A glutamate on a helix of UvsE, a UV damage repair endonuclease from Bacillota, lay at the heart of the site addressed by this nanobody, with lysine-bearing loops nearby. Structures and outcomes alike were computed, so every effect on binding described here is a prediction and none was measured.

Target sequence, possibly one domain of the protein: MSTNIKRRLVIENDEKNYTINDVLLISSKIGIPVVFDNLHHEINGDNSDIKEIILKCRKTWREKDGLQKIHYSQQAKGKKVGKHSDTIEPKTFLNFLKKIKGIDLDIMFEVKDKNISVEKIHDILKNKAHV

Starting nanobody: QVQLQESGGGLVQAGGSLRLSCAASGTDVGTISMGWYRQAPGKQREWVAGIYSSGSTNYADFVKGRFTISRDNAKNTVFLQMNSLKPEDTAVYYCNRLLPEEDIEKAPWGKGTQVTVSS

A model of the two together, with the target as the first chain:
């Protein structure tokens, strides 16, 4: 146990029990960083400004906790509520990025084709930078 | 004390149309994700359609293209427009906040509205 890598505890909003506001309240009491999950918030949340939510979550991340992380996924069309899409649809993701412009954070894609979606987005962003 | 009142069901011939309504109080349907569900006799309640807090919509594969979910925030009401109805659509229809599959049976439900499609 003494040689094990210490795991940093985080708390995340979920799609049924804990809204983002619930976990922000828990974090305010016990000091654990909050990871925002966009799809869980769409299901078990409201239409609050996403940038304001992420900035509130950012305040729960101290320097020792590292760079703020969020989880990003999209609803698989036609599938049960909460089923992650196999891939990221770029237009929808780019619109999400516009809403959170100016925030420095890590976005963790929760999709089956992770590398393909990452490369697809990188190619789009790279082309805009060269043009 | 969220209350949901389903209405608009009835008896209709195959190929016909119905518009279901879900009037809400104690919550604002314009700010949360809402869904329609149905239960046929002897079957489990199943998800039919959802309108997410973002305004995007999603439909179960079996109803895609025939049904349209919408909402009127001023009336605090969610609708399900049902076209090209089939006998297998016969069920009691319910609205609720959007629920993952594992939560459907545990959630509180209203009385629903009966849709009966004759062949």
């Amino acid at each position: 146990m003494s040689t094990n890598i210490k795991r940093r505890l985080v708390i995340e909003n979920d799609e049924k029990n804990y809204t983002i506001n619930d976990v922000l309240l828990i974090s305010s009491k016990i000091g654990i960083p909050v990871v925002f999950d966009n799809l869980h918030h769409e299901i078990n949340g409201d239409n609050s400004d996403i940038k304001e939510i992420i900035l509130k979550c950012r305040k729960t991340w101290r320097e020792k906790d590292g760079l703020q992380k969020i989880h990003y996924s999209q609803q698989a069309k036609g599938k049960k509520v909460g089923k992650h899409s196999d891939t990221i649809e770029p237009k929808t993701f780019l619109n999400f990025l516009k809403k959170i412009k100016g925030i420095d954070l890590d976005i963790m894609f929760e999709v089956k084709d992770k590398n393909i979606s990452v490369e697809k987005i990188h190619d789009i962003l790279k082309n805009k930078a060269h043009v | 004390q969220v209350q949901l009142q389903e209405s608009g069901g009835g008896l209709v011939q195959a190929g016909g149309s119905l518009r279901l309504s879900c009037a809400a109080s104690g919550t604002d349907v314009g700010t949360i994700s809402m869904g329609w569900y149905r239960q046929a006799p002897g079957k489990q309640r199943e998800w039919v359609a959802g309108i997410y807090s973002s305004g995007s919509t999603n439909y179960a594969d079996f109803v895609k293209g025939r049904f349209t979910i919408s909402r009127d925030n001023a009336k605090n009401t969610v609708f399900l427009q049902m076209n090209s109805l089939k006998p297998e659509d016969t069920a009691v229809y319910y609205c609720n906040r959007l629920l993952p599959e594992e939560d459907i049976e545990k959630a509180p439900w209203g009385k629903g509205t009966q849709v009966t499609v004759s062949s």

Residues were numbered sequentially along each chain, without an antibody numbering scheme. In the starting model the glutamate, target E42, was engaged by S33 of the binder's CDR1 and by Y52 and S54 of CDR2. Binder G30, T31 and S53 met the target loop containing D46 and N47, while W47, N58, D61 and L98 lay along the loop around target G78 to V81. Elsewhere in CDR3, E101 and D103 formed salt bridges with target K80 and K16, respectively. Each step made one substitution in the working design, the best found up to that point, and was judged against it.

## Step 1: Y52->F

Y52->F in CDR2 ranked worse than the starting design. The tyrosine had rested against target E42 and Q75 and made a hydrogen bond to Q75. Phenylalanine keeps the ring but lacks the hydroxyl, so the loss of that bond was a plausible cause, although the variant could not be placed on the target reliably. The starting design was retained.

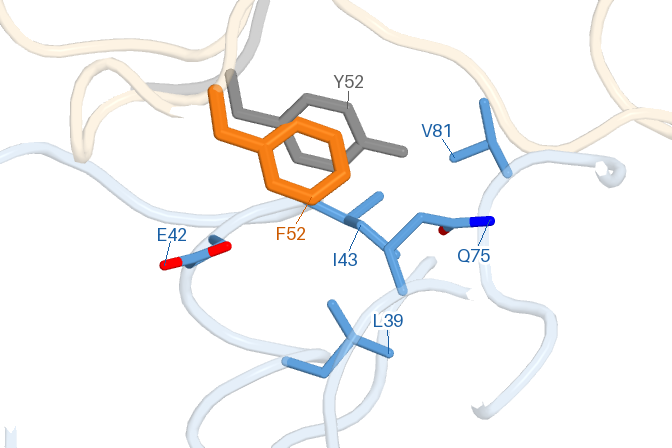
Y52->F is shown with target L39, E42, I43, Q75 and V81, with the old side chain in gray, the new one in orange and target residues in blue. Here and below, any dashes link polar atoms that lie close in one sampled model; some don't hold up in repeat predictions, and the text doesn't count them.

## Step 2: A107->L

A107->L in CDR3 gave a large predicted gain and became the working design. Neither alanine nor leucine made steady contact with the target. Elsewhere, binder S33 moved its hydrogen bond from the backbone of target E42 to that of I43, and binder S53 settled against E42 with a new backbone-to-backbone hydrogen bond. The larger hydrophobic side chain may have supported the nanobody's own loops and so improved their fit indirectly.

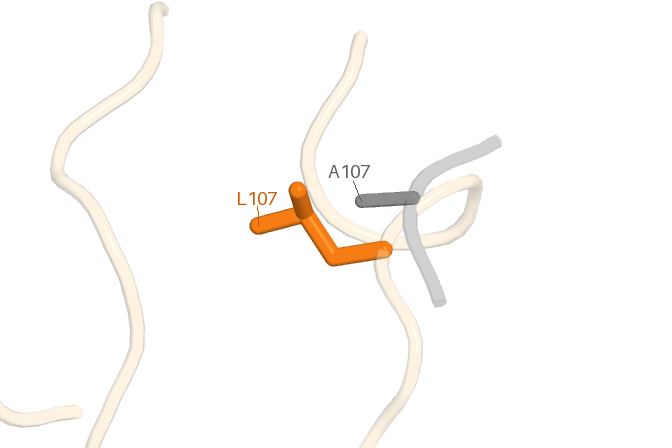
A107->L is shown with no target residue close enough to be drawn.

## Step 3: E102->W

E102->W in CDR3 was predicted to be very damaging, and the glutamate stayed. It had no steady target contact in the working design, and the tryptophan variant yielded no dependable model of the complex. A bulky aromatic group may have disturbed the loop, but the contacts offered no explanation.

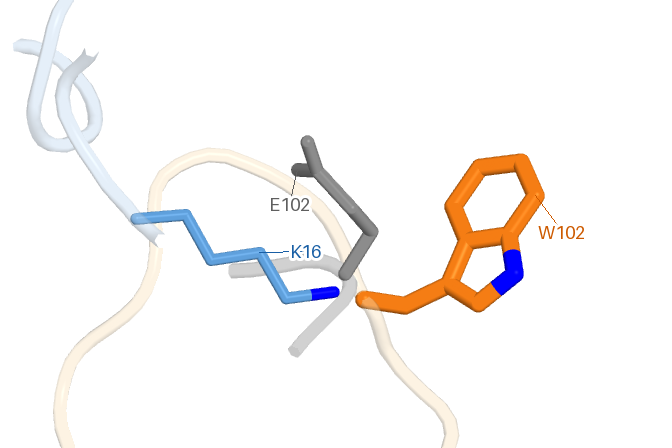
E102->W is shown with target K16.

## Step 4: L98->K

With L98->K in CDR3, the design came out far behind in the prediction and was dropped. Leucine had made a hydrophobic contact with target V81, whereas the lysine variant had no well-defined placement. A positive charge probably suited neither the nonpolar valine nor a loop that already carried several lysines.

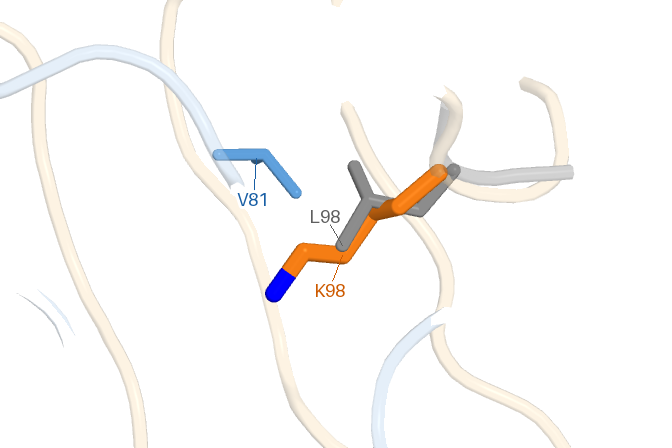
L98->K is shown with target V81.

## Step 5: L99->V

L99->V in CDR3 was predicted to be advantageous and was carried forward alongside L107. Leucine had leaned on target K16, while the shorter valine only grazed V81, and binder D61 lost its contact with target G78. These changes did not account for the gain, though a compact, beta-branched residue may have favored a suitable loop shape.

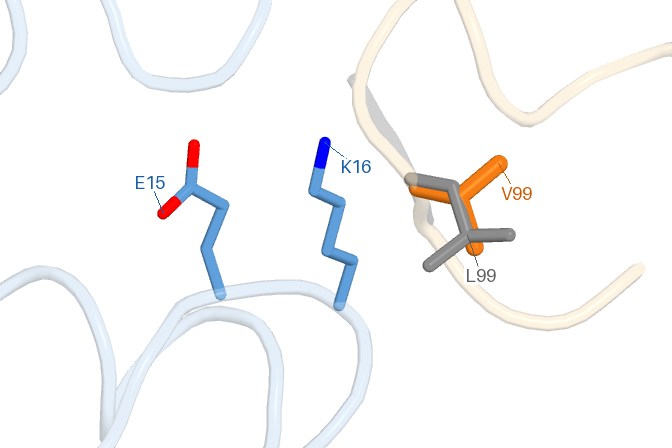
L99->V is shown with target E15 and K16.

## Step 6: S33->Q

S33->Q in CDR1 ranked far worse and was not kept. The serine had sat against target I43 and hydrogen-bonded to its backbone. Glutamine can also donate a hydrogen bond, but its longer side chain probably could not fit so close to the helix. Its position in the complex remained uncertain.

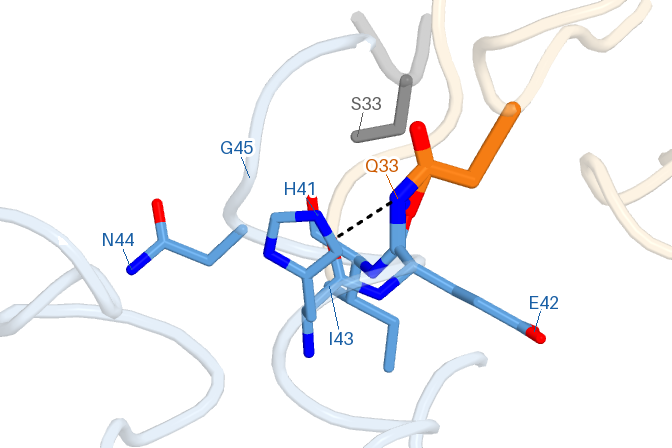
S33->Q is shown with target H41, E42, I43, N44 and G45.

## Step 7: E101->D

E101->D in CDR3 produced a large predicted loss, leaving the working design unchanged. Glutamate had formed a salt bridge with target K80, which aspartate, one methylene shorter, touched without forming the bridge. Binder S33 also reverted from the backbone of target I43 to that of E42, and binder S53 lost the E42 contacts gained in step 2. Preserving the charge was therefore not enough, perhaps because reach mattered as well.

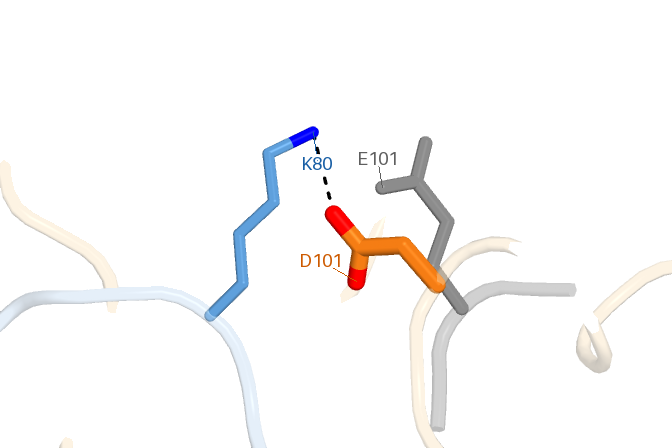
E101->D is shown with target K80.

## Step 8: N58->D

N58->D in CDR2 was predicted to be strongly harmful and was discarded. Asparagine had contacted target Q75 and hydrogen-bonded to the backbone of G78 and K79. Aspartate kept the G78 bond but lost the K79 bond and lay against K77 instead of Q75. In CDR1, contacts with target N47 were lost and S33 reverted to E42. The neutral amide, which both donates and accepts hydrogen bonds, seemingly matched this backbone better than a carboxylate did, despite the nearby lysines.

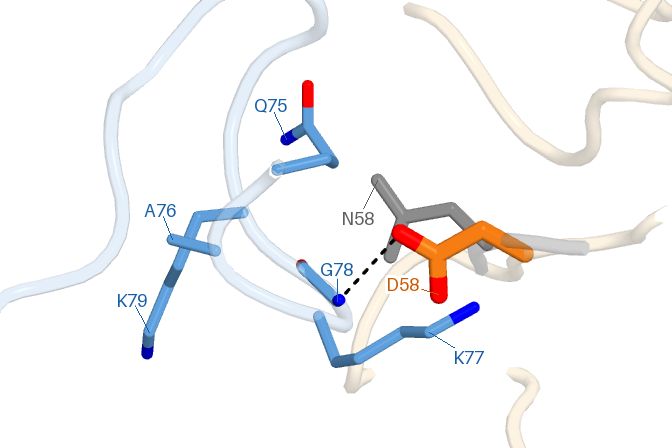
N58->D is shown with target Q75, A76, K77, G78 and K79.

## Step 9: G30->H

G30->H in CDR1 came out well behind in the prediction, so glycine remained. The backbone hydrogen bond to target N47 survived. However, binder S33 and Y52 both lost contact with target I43, as S33 returned to E42 and binder S53 came to touch N47. Glycine may have allowed a backbone conformation that histidine could not easily adopt, with consequences for the neighboring contacts.

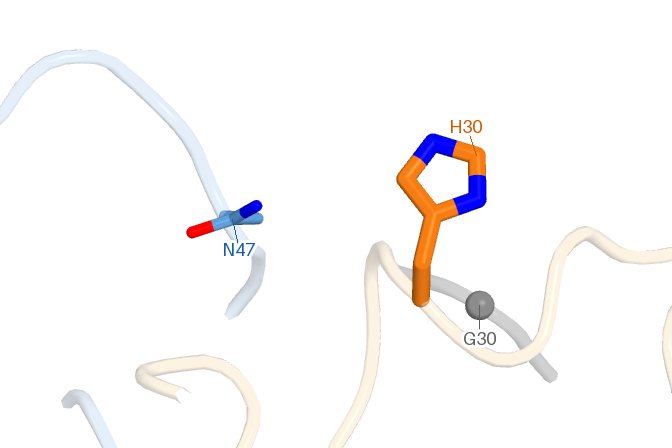
G30->H is shown with target N47.

## Step 10: S54->A

S54->A in CDR2 was predicted to be severely damaging and was set aside. Serine had lain against target E42 and hydrogen-bonded to it, and no trustworthy complex was obtained with alanine. Because the substitution removed only the hydroxyl, a good partner for a carboxylate, the result suggested that this bond helped anchor the nanobody.

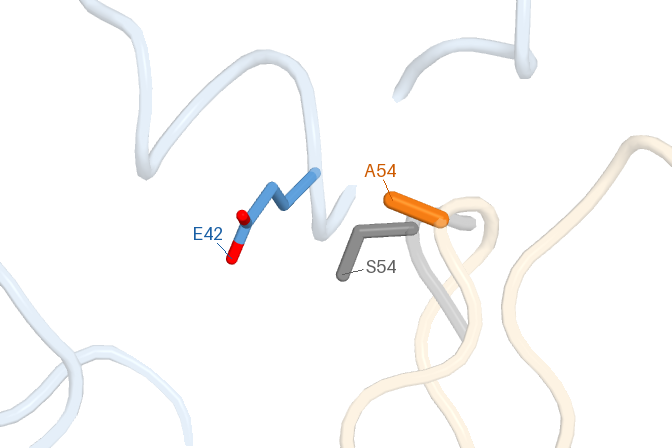
S54->A is shown with target E42.

## Step 11: D103->T

D103->T in CDR3 ranked better and joined V99 and L107 in the working design. By this stage the aspartate touched target K16 without its original salt bridge. Threonine made only marginal contact with K16, while binder P100 gained a contact with that lysine. The gain may have reflected a better seating of the loop, or less crowding of negative charge next to binder E101 and E102.

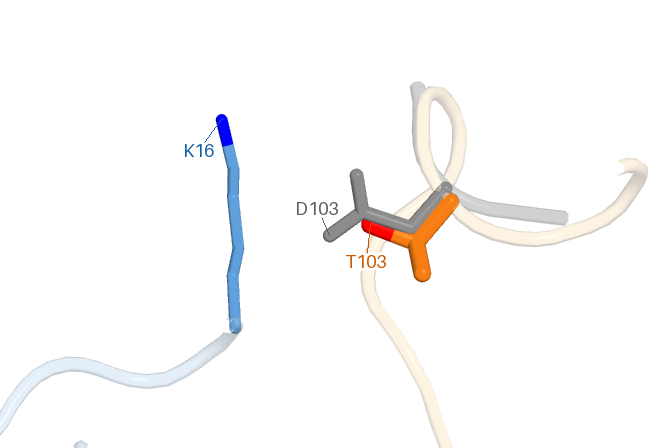
D103->T is shown with target K16.

## Step 12: Y59->R

Y59->R in CDR2 was predicted to be tolerated, ranking about level, and was not adopted. Both side chains merely brushed target G78. Binder D61 gained contact and a backbone hydrogen bond with G78, plus a salt bridge with target K79, yet these additions brought no clear predicted benefit.

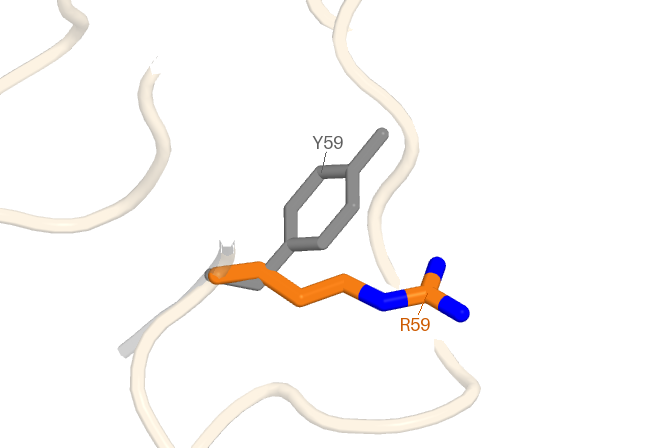
Y59->R is shown with no target residue close enough to be drawn.

## Step 13: S33->E

A large predicted loss followed S33->E in CDR1, and serine was kept. It had still been in contact with target I43 and bonded to its backbone, whereas the glutamate variant could not be modelled with confidence. Glutamate would add a like charge near target E42, but neutral glutamine had also ranked far worse, making excess length the simpler shared explanation.

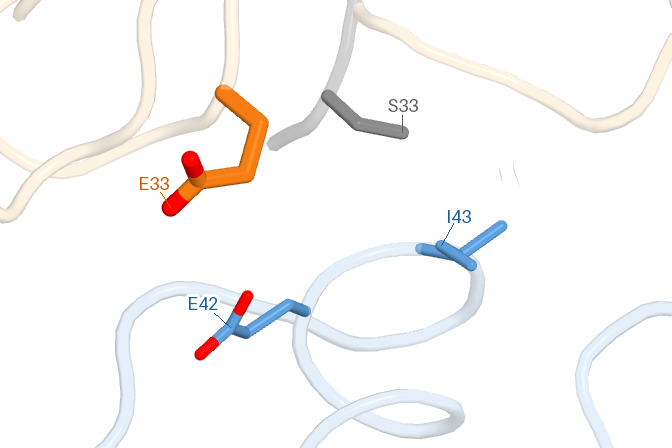
S33->E is shown with target E42 and I43.

## Step 14: I32->L

I32->L in CDR1 ranked much worse and was not carried forward. Isoleucine had only skimmed target G45, and leucine skimmed G45 and D46. Next door, binder S33 slipped back from target I43 to E42, while binder S53 gave up its close fit against E42 and touched N47. Since the two side chains are isomers, their branching probably mattered, perhaps by setting the shape of CDR1.

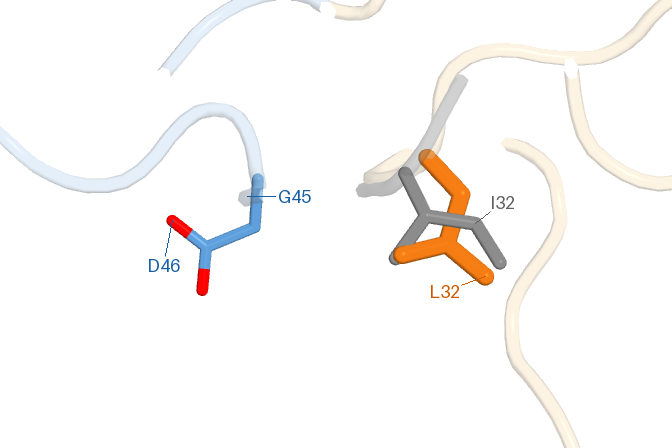
I32->L is shown with target G45 and D46.

## Step 15: E101->W

E101->W in CDR3 was predicted to be very harmful, so glutamate was retained. It now made only slight contact with target K80. Tryptophan lay more fully against that lysine, and binder D61 gained a contact with target G78 and a salt bridge with K79. The contacts thus did not explain the loss, and the earlier K80 salt bridge could not be the whole reason glutamate was preferred.

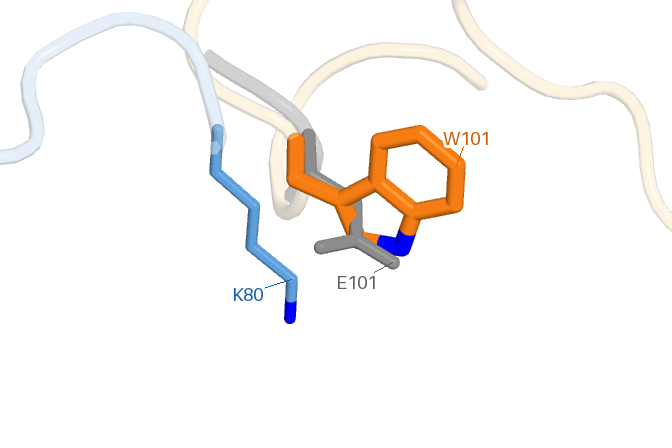
E101->W is shown with target K80.

## Step 16: S56->N

S56->N in CDR2 was predicted to be harmless but no improvement, and the working design stood. Serine and asparagine each touched target E42 only lightly, and no other contact changed. This peripheral position apparently had room for either small polar residue.

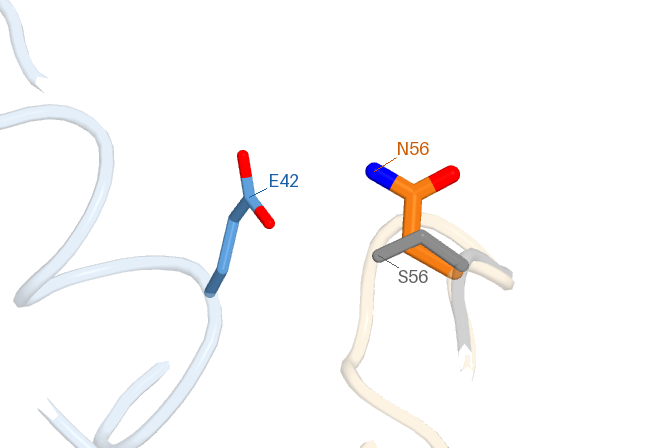
S56->N is shown with target E42.

## Step 17: S53->Q

S53->Q in CDR2 left the design far behind in the prediction and was rejected. Like serine, glutamine contacted target E42 and D46 and hydrogen-bonded to their backbones, but the backbone-to-backbone bond with E42 disappeared. Binder S33 shifted from target I43 to E42 and binder G30 lost its bond to target N47, although binder S54 gained a backbone bond to E42. The longer side chain probably pushed the loops out of their close fit.

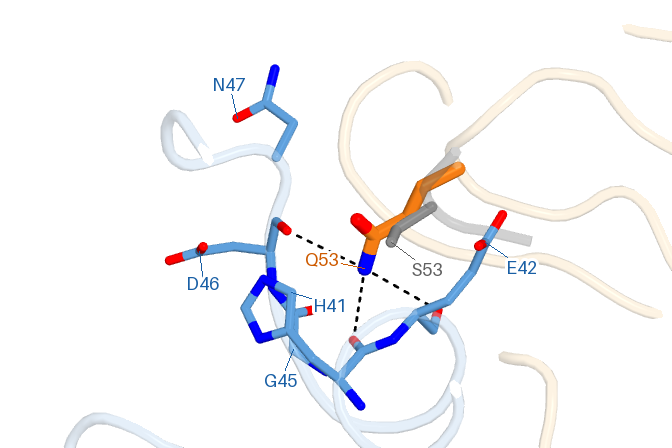
S53->Q is shown with target H41, E42, G45, D46 and N47.

## Step 18: I32->E

I32->E in CDR1 also ranked far worse and was not kept. Glutamate grazed target G45 just as isoleucine had, so the contacts gave no reason for the loss. Together with the leucine result, this suggested that isoleucine served the nanobody's own structure through its particular shape.

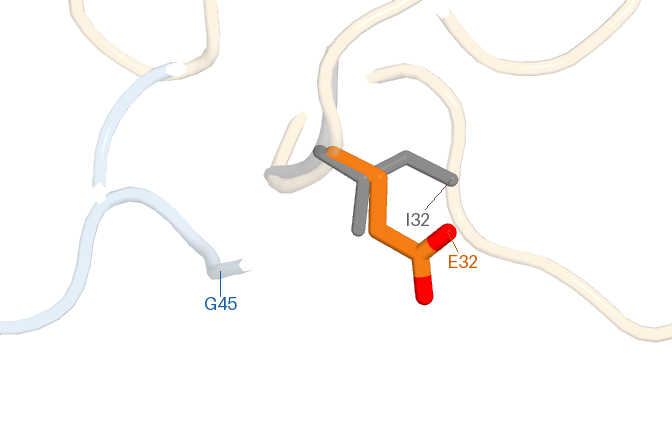
I32->E is shown with target G45.

## The final design

The best design overall combined A107->L, L99->V and D103->T, all in CDR3. It ranked far better than the start, and its interface was predicted with confidence.

Final nanobody: QVQLQESGGGLVQAGGSLRLSCAASGTDVGTISMGWYRQAPGKQREWVAGIYSSGSTNYADFVKGRFTISRDNAKNTVFLQMNSLKPEDTAVYYCNRLVPEETIEKLPWGKGTQVTVSS

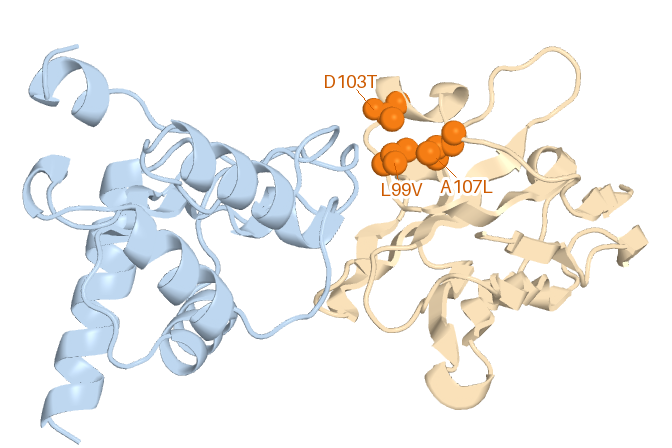
The whole final complex is shown with the target in pale blue, the binder in pale orange and the side chains that differ from the start as orange spheres.

The predictions favored a close, polar fit around target E42 and I43. This called for small hydroxyl-bearing residues at binder positions 33, 53 and 54, with tyrosine at 52 bonding to target Q75. Glycine at 30 and isoleucine at 32 appeared to support that fit, while the backbone of G30 and T31 held target N47. The S33 bond to I43 accompanied the large gain, and its return to E42 accompanied several large losses.

Along the target's lysine-rich loop, the predictions favored a neutral amide at binder position 58 for the G78 and K79 backbone, and a hydrophobic residue at 98, which shared V81 with framework W47. Binder P100 lay against target E15 and K16, and E102 formed a salt bridge with K16 in the final model despite lying near the like charge of E15. CDR3 fared best with valine at 99, glutamates at 101 and 102, threonine at 103 and leucine at 107, even though several of these made little or no direct contact. Positions 56 and 59 accepted the substitutions tried.

The changes to avoid, according to the predictions, were longer side chains at 33 or 53, loss of the hydroxyl at 52 or 54, replacement of G30 or I32, a carboxylate at 58, lysine at 98, aspartate at 101, and tryptophan at 101 or 102.